Researcher: The target is the bacterial nucleoid-associated protein DSM19430T_32540.

Target sequence: MRGMNDMLRQAQQMQRKMTELQDQLGTRTVEATSGGGMVAVVCNGKQDILSIKIDPAAVDPSDVDMLQDLVLTAINEAIRQSKAMVEKEMGAITGGMKIPGLF

Starting antibody Fv: VH: EVQLVESGAEVKKPGSSVKVSCKASGDTFSNHIFSWVRQAPGQGLEWMGGILSIYDKINYAQKFQGRVTITADESTSTAYMELSSLRSEDTAVYYCARDPDFFSTSRNVRGATYVWGQGTTVTVSS VL: QSALTQPASVSGSLGQSVTISCTGSSSDVGRLSLVSWYQQHPGKAPNLMIYDTNRASGVSNRFSGSKSGNTASLTISGLQAEDEADYYCSSVLGIVKYVFGGGTKLTVL

Folding the sequences together gives this model.
């Protein structure tokens, strides 16, 4: 019974830390750029795109395809960084164990 | 390491044309902006124009519009600049230069022109 | 005339600091965007020193860049004889559209 109580306590502590992380994901942000800084995108830990900032020097009506590619690149990079941030923080809580489907 | 090697010096008569080549070493050519920049004796740097060949995007400085033609050959990783209707005032060193990858996710590197050719001296005299 | 204005010359003594300014013209350039600085020794191609406010790889920390409003500045501290050169600013006006300042000759006394 004492060994069972210790394991239960550890499981409850981990669950509390996971709940705290999930509550923080919406407020944790990353910023990614493309075009050497011409497009900037902010994304949170839930992979919501919060903002897109475009340098006016990147805007030309005759070059819409280029602007679209820059925005796409910045969005994909922001999502990659968001996933990396969450994975790192999850690893710190689980001691390096990966939990499939948690994201 | 990327290097830009330009074609050799040229002596031209007024009214003729010159075409300078710029061969880039390295794997990726089409994703980089290549610029042509000239410098007359005792004068400053002048941006003439540039090309981003992945989109066939070419732009010229207003001063050279109508006289300059910039092209690229991706199969040989070579950019070209042709200046027509040459005058003695076109006597200068002509540089090619290359920017970082257009899709770079590094901050604030747009216009960070790290790689320059050695320069091509063009002399226009009668 | 250049859309970016630099002083024609500046000078400083060994060990001192100098600052070179680069100011955009109001109507043609608008707000400065992504200003870079180049050093050029006689007979050589330009060498990138600063992009925006960051030092290029291998550039001494004696070189620093800053910007405020429509003016960018290159500051060189601890002047050395080898710093004697021409210095150019540049700005990005579009995806494939750049402009250079008129250049500044730095003399080290």
């Amino acid at each position: 019974m004492r060994g069972m109580n210790d394991m239960l306590r550890q499981a409850q502590q981990m669950q509390r830390k996971m709940t705290e992380l999930q509550d923080q994901l919406g407020t944790r942000t990353v910023e990614a750029t493309s075009g050497g800084g011409m497009v900037a995108v902010v994304c949170n830990g839930k992979q919501d795109i919060l903002s897109i900032k475009i340098d006016p020097a990147a805007v030309d009506p005759s070059d819409v395809d280029m602007l679209q590619d820059l925005v796409l690149t910045a969005i994909n990079e922001a999502i990659r960084q968001s996933k990396a941030m969450v994975e790192k923080e999850m690893g710190a809580i689980t001691g390096g164990m990966k939990i499939p489907g948690l994201f | 390491e990327v290097q830009l090697v330009e074609s050799g010096a040229e002596v031209k008569k007024p009214g003729s044309s010159v075409k300078v080549s710029c061969k880039a070493s390295g794997d990726t050519f089409s994703n980089h902006i290549f610029s042509w920049v000239r410098q007359a004796p005792g004068q400053g740097l002048e941006w003439m124009g540039g090309i981003l060949s992945i989109y066939d995007k070419i732009n010229y400085a207003q001063k050279f519009q109508g006289r300059v033609t910039i092209t690229a050959d991706e199969s040989t990783s070579t950019a070209y600049m042709e200046l027509s209707s040459l005058r003695s005032e076109d006597t200068a060193v002509y540089y090619c230069a290359r920017d970082p990858d257009f899709f770079s996710t590094s901050r604030n590197v747009r216009g960070a022109t790290y790689v320059w050719g050695q320069g091509t001296t063009v002399t226009v005299s009668s | 005339q250049s859309a970016l204005t630099q002083p024609a010359s500046v000078s400083g003594s060994l060990g001192q600091s100098v600052t070179i300014s680069c100011t955009g013209s109001s109507s043609d350039v608008g707000r400065l965007s992504l200003v870079s600085w180049y050093q050029q020794h006689p007979g050589k191609a330009p060498n990138l020193m600063i992009y925006d406010t960051n030092r290029a790889s291998g550039v001494s920390n004696r070189f620093s860049g800053s910007k405020s409003g429509n003016t960018a500045s290159l500051t060189i501290s601890g002047l050395q004889a080898e710093d004697e050169a021409d210095y150019y600013c540049s700005s990005v006006l579009g995806i494939v559209k750049y402009v250079f300042g008129g250049g500044t000759k730095l003399t080290v006394l």

Modeller: All structures and binding effects here are computed, and would need confirming by experiment.

Researcher: With each chain numbered sequentially, what does heavy-chain F103Y+T105I do in round one?

Modeller: Phe103 rests against target Asp69 and Leu70, while Thr105 touches target Glu77 and hydrogen-bonds through its backbone to target Thr33. Predicted binding is weaker. No reliable pose emerges, so neither substitution can be singled out.

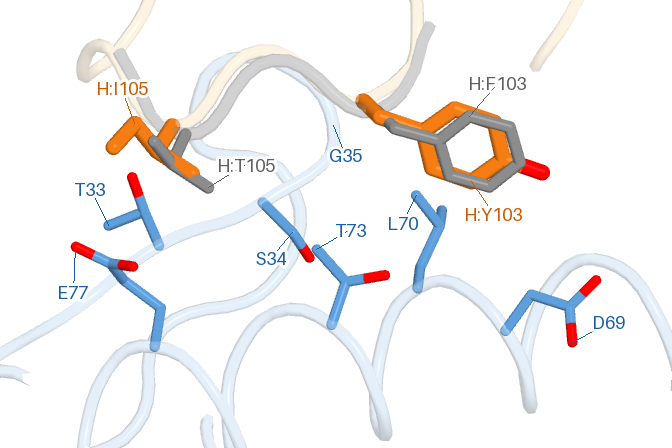
Heavy-chain F103Y+T105I near target Thr33, Asp69, Leu70 and Glu77, with old side chains gray, new ones orange and target residues blue. These views use one predicted model apiece and draw its polar contacts as dashes; only those that persist from model to model count as bonds in the text.

Researcher: What about heavy-chain L52Y+F102S+N108F with light-chain L93Y?

Modeller: Heavy-chain Leu52 grazes target Met66, heavy-chain Phe102 lies against target Met66 and Leu70, and heavy-chain Asn108 shares a backbone hydrogen bond with target Gly36. Light-chain Leu93 brushes target Ala57. This variant is predicted to bind far more weakly. Its placement is uncertain, but serine at heavy-chain 102 may give up useful hydrophobic contact.

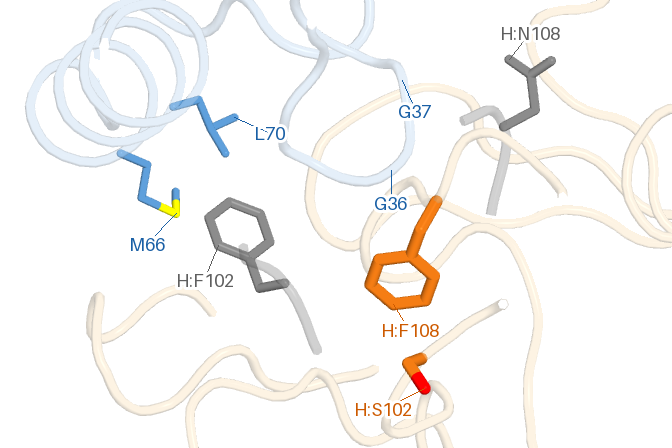
Heavy-chain F102S+N108F laid onto the earlier pose, near target Gly36, Met66 and Leu70.

Researcher: And heavy-chain F102R+S104T+R110H with light-chain L93I?

Modeller: Heavy-chain Phe102 and light-chain Leu93 sit as before. Backbone hydrogen bonds join heavy-chain Ser104 to target Gly35 and Gly36, and heavy-chain Arg110 to Gly36; that arginine also contacts target Met38. Predicted binding is weaker, without a dependable pose. A charge beside target Met66 and Leu70 is one possible cause.

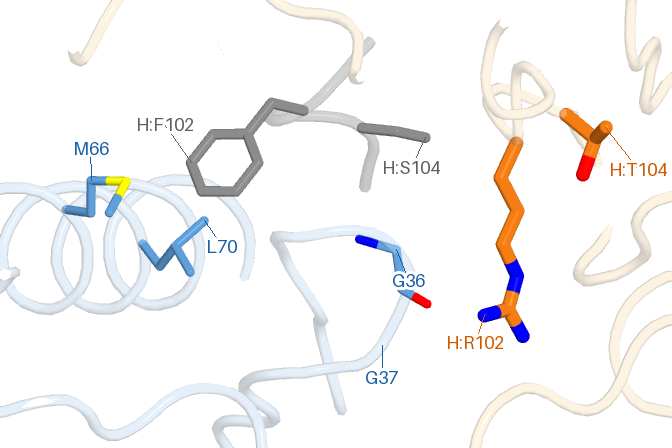
Heavy-chain F102R+S104T laid onto the earlier pose, near target Gly36, Met66 and Leu70.

Researcher: What does heavy-chain R107T do alone?

Modeller: Arg107 forms a salt bridge with target Glu31 and leans on target Thr33. Predicted binding is about the same, so the starting design remains the current lead. Threonine keeps only the Thr33 contact, suggesting the salt bridge is dispensable.

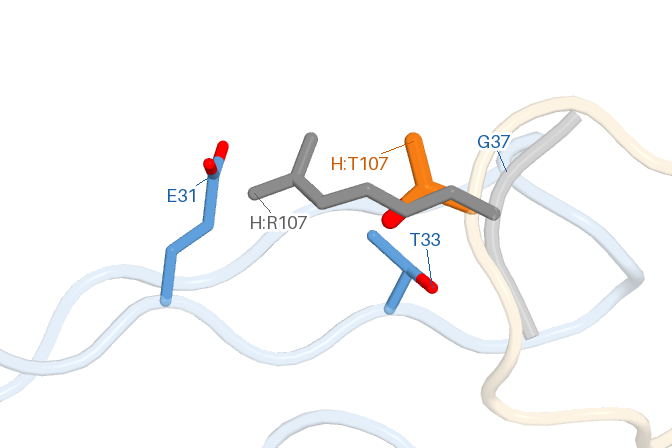
Heavy-chain R107T beside target Glu31 and Thr33.

Researcher: How does heavy-chain F102I+R107H fare?

Modeller: It replaces the ring on target Met66 and Leu70 and the arginine paired with target Glu31. The variant is predicted to bind more tightly and becomes the current lead. Heavy-chain Ile102 touches target Leu70 and forms a backbone hydrogen bond with target Gly35, while heavy-chain His107 has no stable partner. Light-chain Val92 gains contact with target Met38, although heavy-chain Ser104 and Thr105 lose their hydrogen bonds to the target. Isoleucine may let the loop settle differently, but its effect is not isolated.

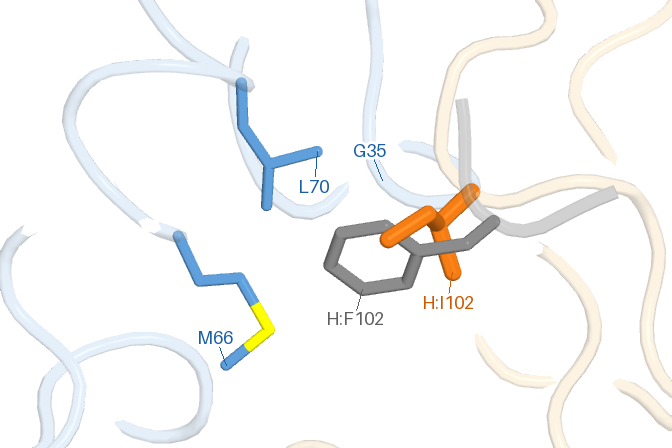
Heavy-chain F102I beside target Gly35, Met66 and Leu70.

Researcher: What follows from heavy-chain I102V with light-chain L34I?

Modeller: Heavy-chain Ile102 meets target Gly35 and Leu70, and light-chain Leu34 rests on target Met38. Predicted binding is weaker. The new valine keeps the backbone bond but misses Leu70, while light-chain Ile34 only skims target Gly36, and light-chain Val92 loses Met38. Reduced hydrophobic packing across both sites may be responsible.

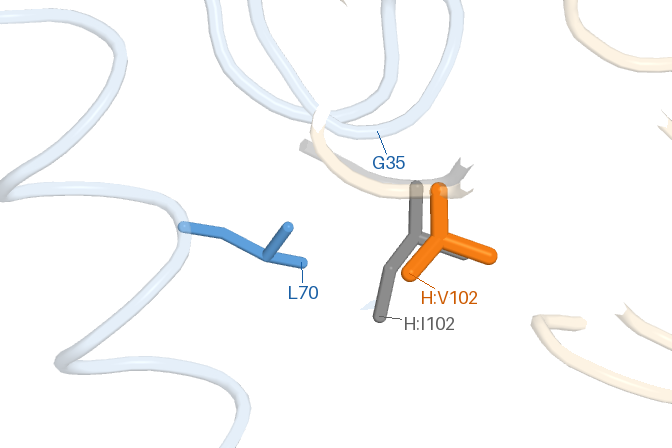
Heavy-chain I102V beside target Gly35 and Leu70.

Researcher: And heavy-chain L52G+N108E+V109A with light-chain L34I?

Modeller: Heavy-chain Leu52 brushes target Met66, heavy-chain Asn108 and Val109 now lack lasting contacts, and light-chain Leu34 touches target Met38. Here predicted binding is far weaker. The pose is too uncertain to explain why.

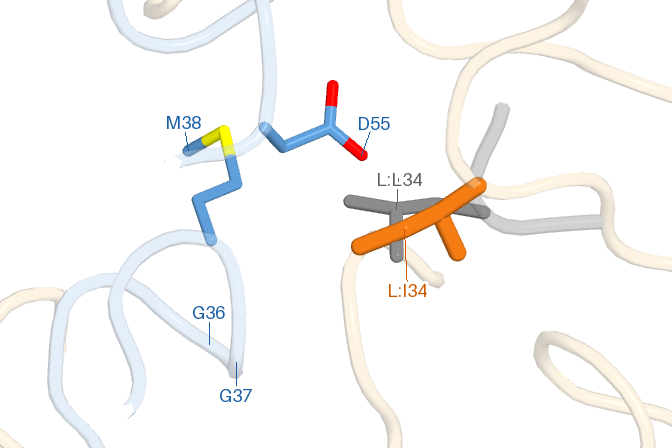
Light-chain L34I near target Gly36, Gly37 and Met38.

Researcher: What about heavy-chain R110L with light-chain L34K?

Modeller: In the current lead, the arginine lies against target Gly36 and the leucine against target Met38. Predicted binding hardly changes, and the pair is not kept. Heavy-chain Leu110 covers target Gly35, Gly36 and Met38, with a backbone bond to Gly36, while light-chain Lys34 contacts target Gly37 and Met38. These gains may offset heavy-chain Ile102 losing target Leu70 and light-chain Ile95 losing Met38.

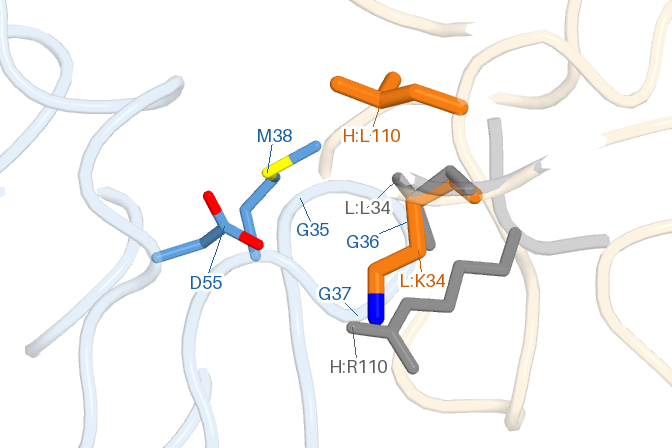
Heavy-chain R110L and light-chain L34K near target Gly36 and Met38, with the old binder laid onto the new pose.

Researcher: How does heavy-chain R110H do by itself?

Modeller: Arg110 again starts against target Gly36. The variant is predicted to bind more weakly. Histidine contacts target Gly36 and Met38, and the loop gains backbone hydrogen bonds to target Thr33 and Gly36. However, heavy-chain Ile102 leaves target Leu70, light-chain Val92 leaves Met38, and light-chain Ser33 loses its hydrogen bond to target Asp55. Those losses may outweigh the added bonds.

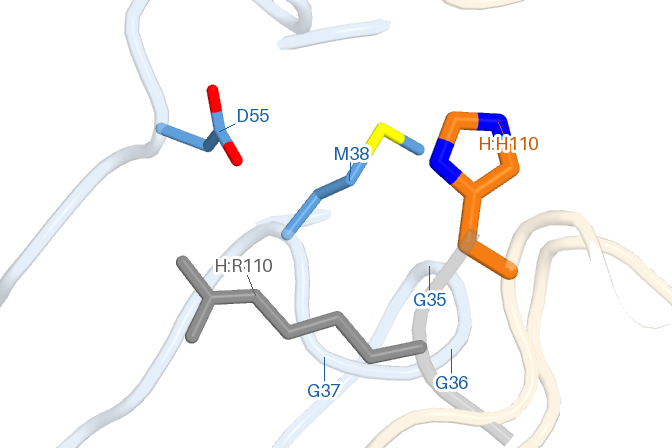
Heavy-chain R110H near target Gly36, Met38 and Asp55.

Researcher: And heavy-chain T113M?

Modeller: Thr113 has no persistent contact with the target. Predicted binding is weaker. Methionine has none either, but heavy-chain Lys57 stops packing against target Asp63, and light-chain Arg31 loses a salt bridge to target Asp55, suggesting an indirect effect.

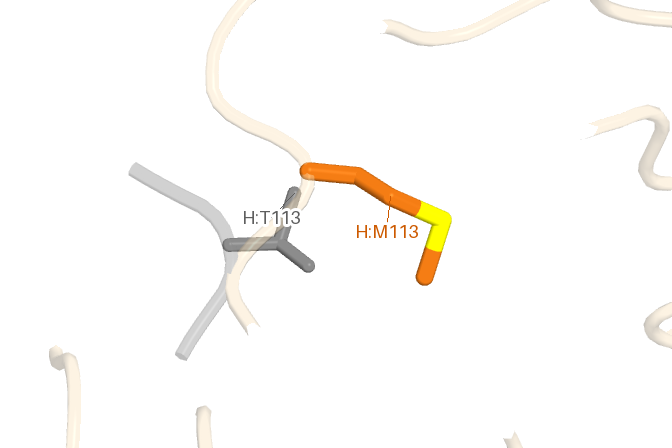
Heavy-chain T113M, with no target residue close enough to draw.

Researcher: What happens with heavy-chain N108S+R110H+G111L and light-chain V92S?

Modeller: Heavy-chain Asn108 has no steady partner, heavy-chain Arg110 touches target Gly36, and heavy-chain Gly111 bonds to that glycine backbone to backbone. Light-chain Val92 contacts target Met38. Predicted binding is stronger, making this the current lead.

Heavy-chain Leu111 keeps the backbone bond and covers target Gly35, Gly36 and Met38, and heavy-chain His107 gains a hydrogen bond to the backbone of target Glu31. Heavy-chain Ser108 stays unengaged, heavy-chain His110 and light-chain Ser92 make only glancing contact, and light-chain Ile95 loses Met38. Glycines leave the target backbone exposed for a leucine to lie against, which plausibly helps, though no variant separates this from the other substitutions.

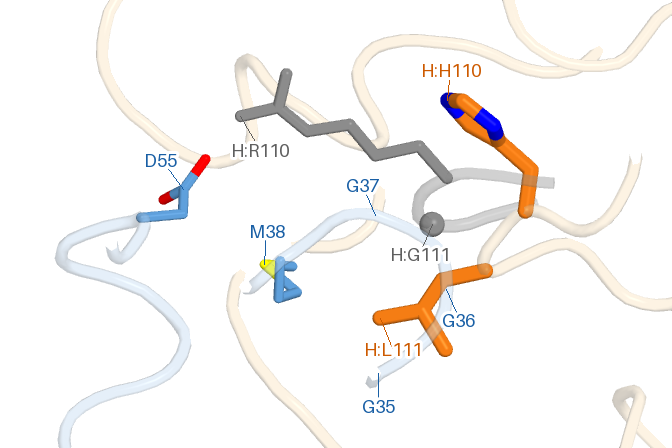
Heavy-chain R110H+G111L near target Gly35, Gly36 and Met38.

Researcher: What about heavy-chain H107S with light-chain L32I+S33Y+L93V?

Modeller: Heavy-chain His107 bonds to target Glu31, light-chain Leu32 and Ser33 lack stable contacts, and light-chain Leu93 grazes target Ala57. Predicted binding is similar, so the current lead stays. The Glu31 bond disappears and light-chain Tyr33 meets target Asp55, changes that may be minor or may cancel.

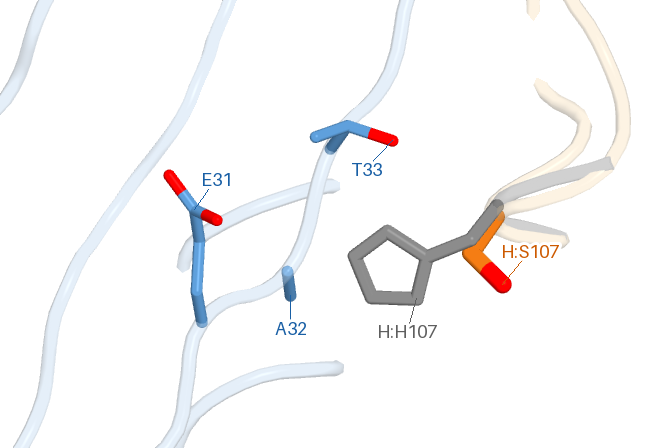
Heavy-chain H107S beside target Glu31, Ala32 and Thr33.

Researcher: And light-chain S33L?

Modeller: Ser33 has no consistent target partner in this lead. Predicted binding is essentially unchanged, and serine stays. Leucine reaches target Met38 and Asp55, while light-chain Ile95 trades target Ala58 for Met38, apparently without net benefit.

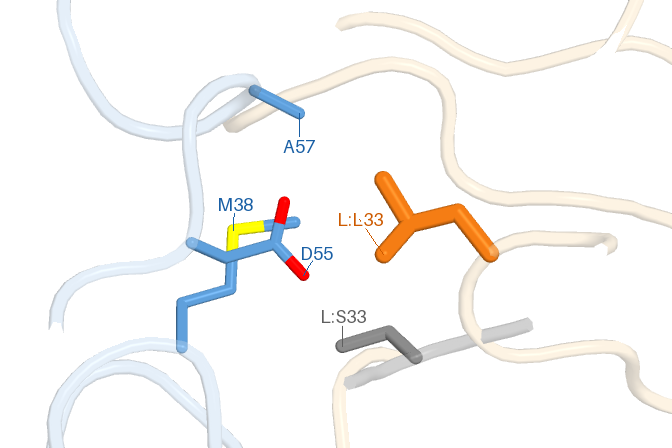
Light-chain S33L near target Met38 and Asp55, with the old binder laid onto the new pose.

Researcher: How does the round with light-chain S92V go?

Modeller: Ser92 only brushes target Met38. With the original valine restored, the design is predicted to bind more tightly and becomes the current lead. Valine sits against Met38, and its nonpolar branches probably suit methionine better than a small hydroxyl group does.

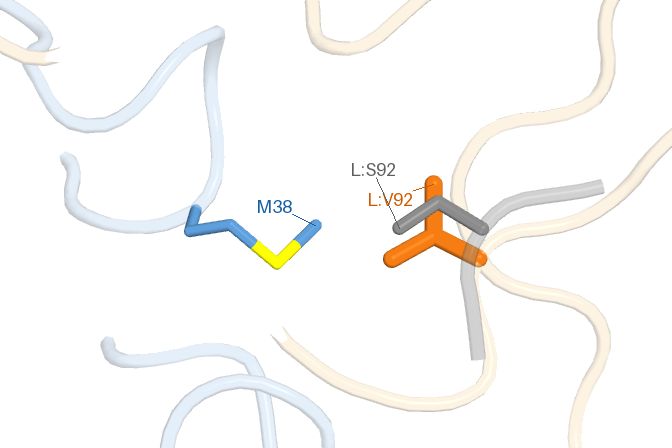
Light-chain S92V beside target Met38.

Researcher: What about heavy-chain Y55L+K57E+H110N with light-chain G94W?

Modeller: Heavy-chain Tyr55 rests on target Met66 and hydrogen-bonds to target Asp69, while heavy-chain Lys57 forms salt bridges with target Asp60 and Asp63. Heavy-chain His110 skims target Gly36, and light-chain Gly94 skims target Ala57. Predicted binding is far weaker, with no trustworthy pose. Glutamate could repel the aspartates, and leucine cannot supply tyrosine's hydrogen bond, but the individual effects are unresolved.

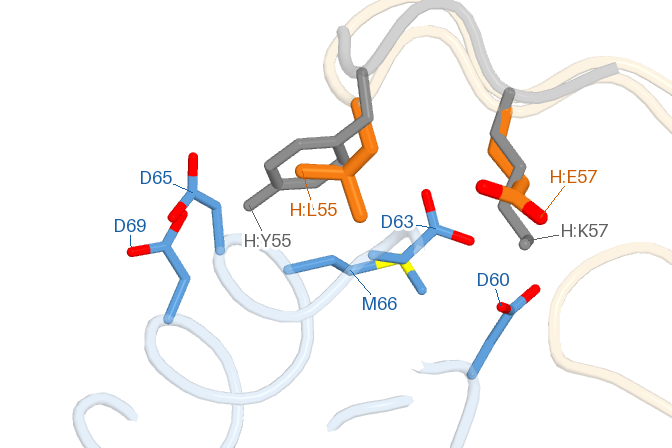
Heavy-chain Y55L+K57E laid onto the earlier pose, near target Asp60, Asp63, Met66 and Asp69.

Researcher: Which design is best overall?

Modeller: The one carrying heavy-chain F102I+R107H+N108S+R110H+G111L with the starting light chain. Its predicted binding is far stronger than the starting design's, with moderate confidence in the modelled interface.

Final sequence: VH: EVQLVESGAEVKKPGSSVKVSCKASGDTFSNHIFSWVRQAPGQGLEWMGGILSIYDKINYAQKFQGRVTITADESTSTAYMELSSLRSEDTAVYYCARDPDIFSTSHSVHLATYVWGQGTTVTVSS VL: QSALTQPASVSGSLGQSVTISCTGSSSDVGRLSLVSWYQQHPGKAPNLMIYDTNRASGVSNRFSGSKSGNTASLTISGLQAEDEADYYCSSVLGIVKYVFGGGTKLTVL

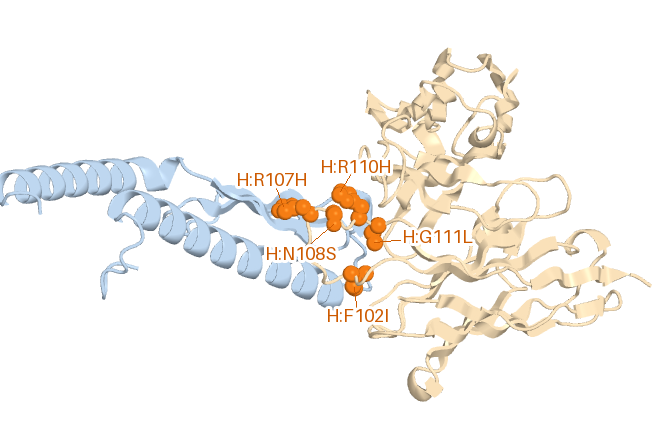
The final complex, with the target pale blue, the binder pale orange and side chains that differ from the start as orange spheres.

Researcher: What does this target want from a binder?

Modeller: The predictions favor nonpolar cover over target Gly35, Gly36 and Met38, supplied by heavy-chain Leu111 and light-chain Leu34 and Val92, with the clearest evidence for valine. Heavy-chain Ile102 and Leu111 also hydrogen-bond to that loop's backbone. Along the target helix, the favored design sets hydrophobic heavy-chain Ile102 and Phe103 against target Leu70, and heavy-chain Tyr55 and light-chain Ile95 against target Met66. The nearby target aspartates meet that tyrosine's hydroxyl and the positive charge of heavy-chain Lys57.

Heavy-chain 107 and light-chain 33 appear tolerant. The predictions disfavor serine at light-chain 92, methionine at heavy-chain 113, and heavy-chain R110H on its own. From combined substitutions only, they also argue against a small or charged residue at heavy-chain 102 and an acidic one at heavy-chain 57.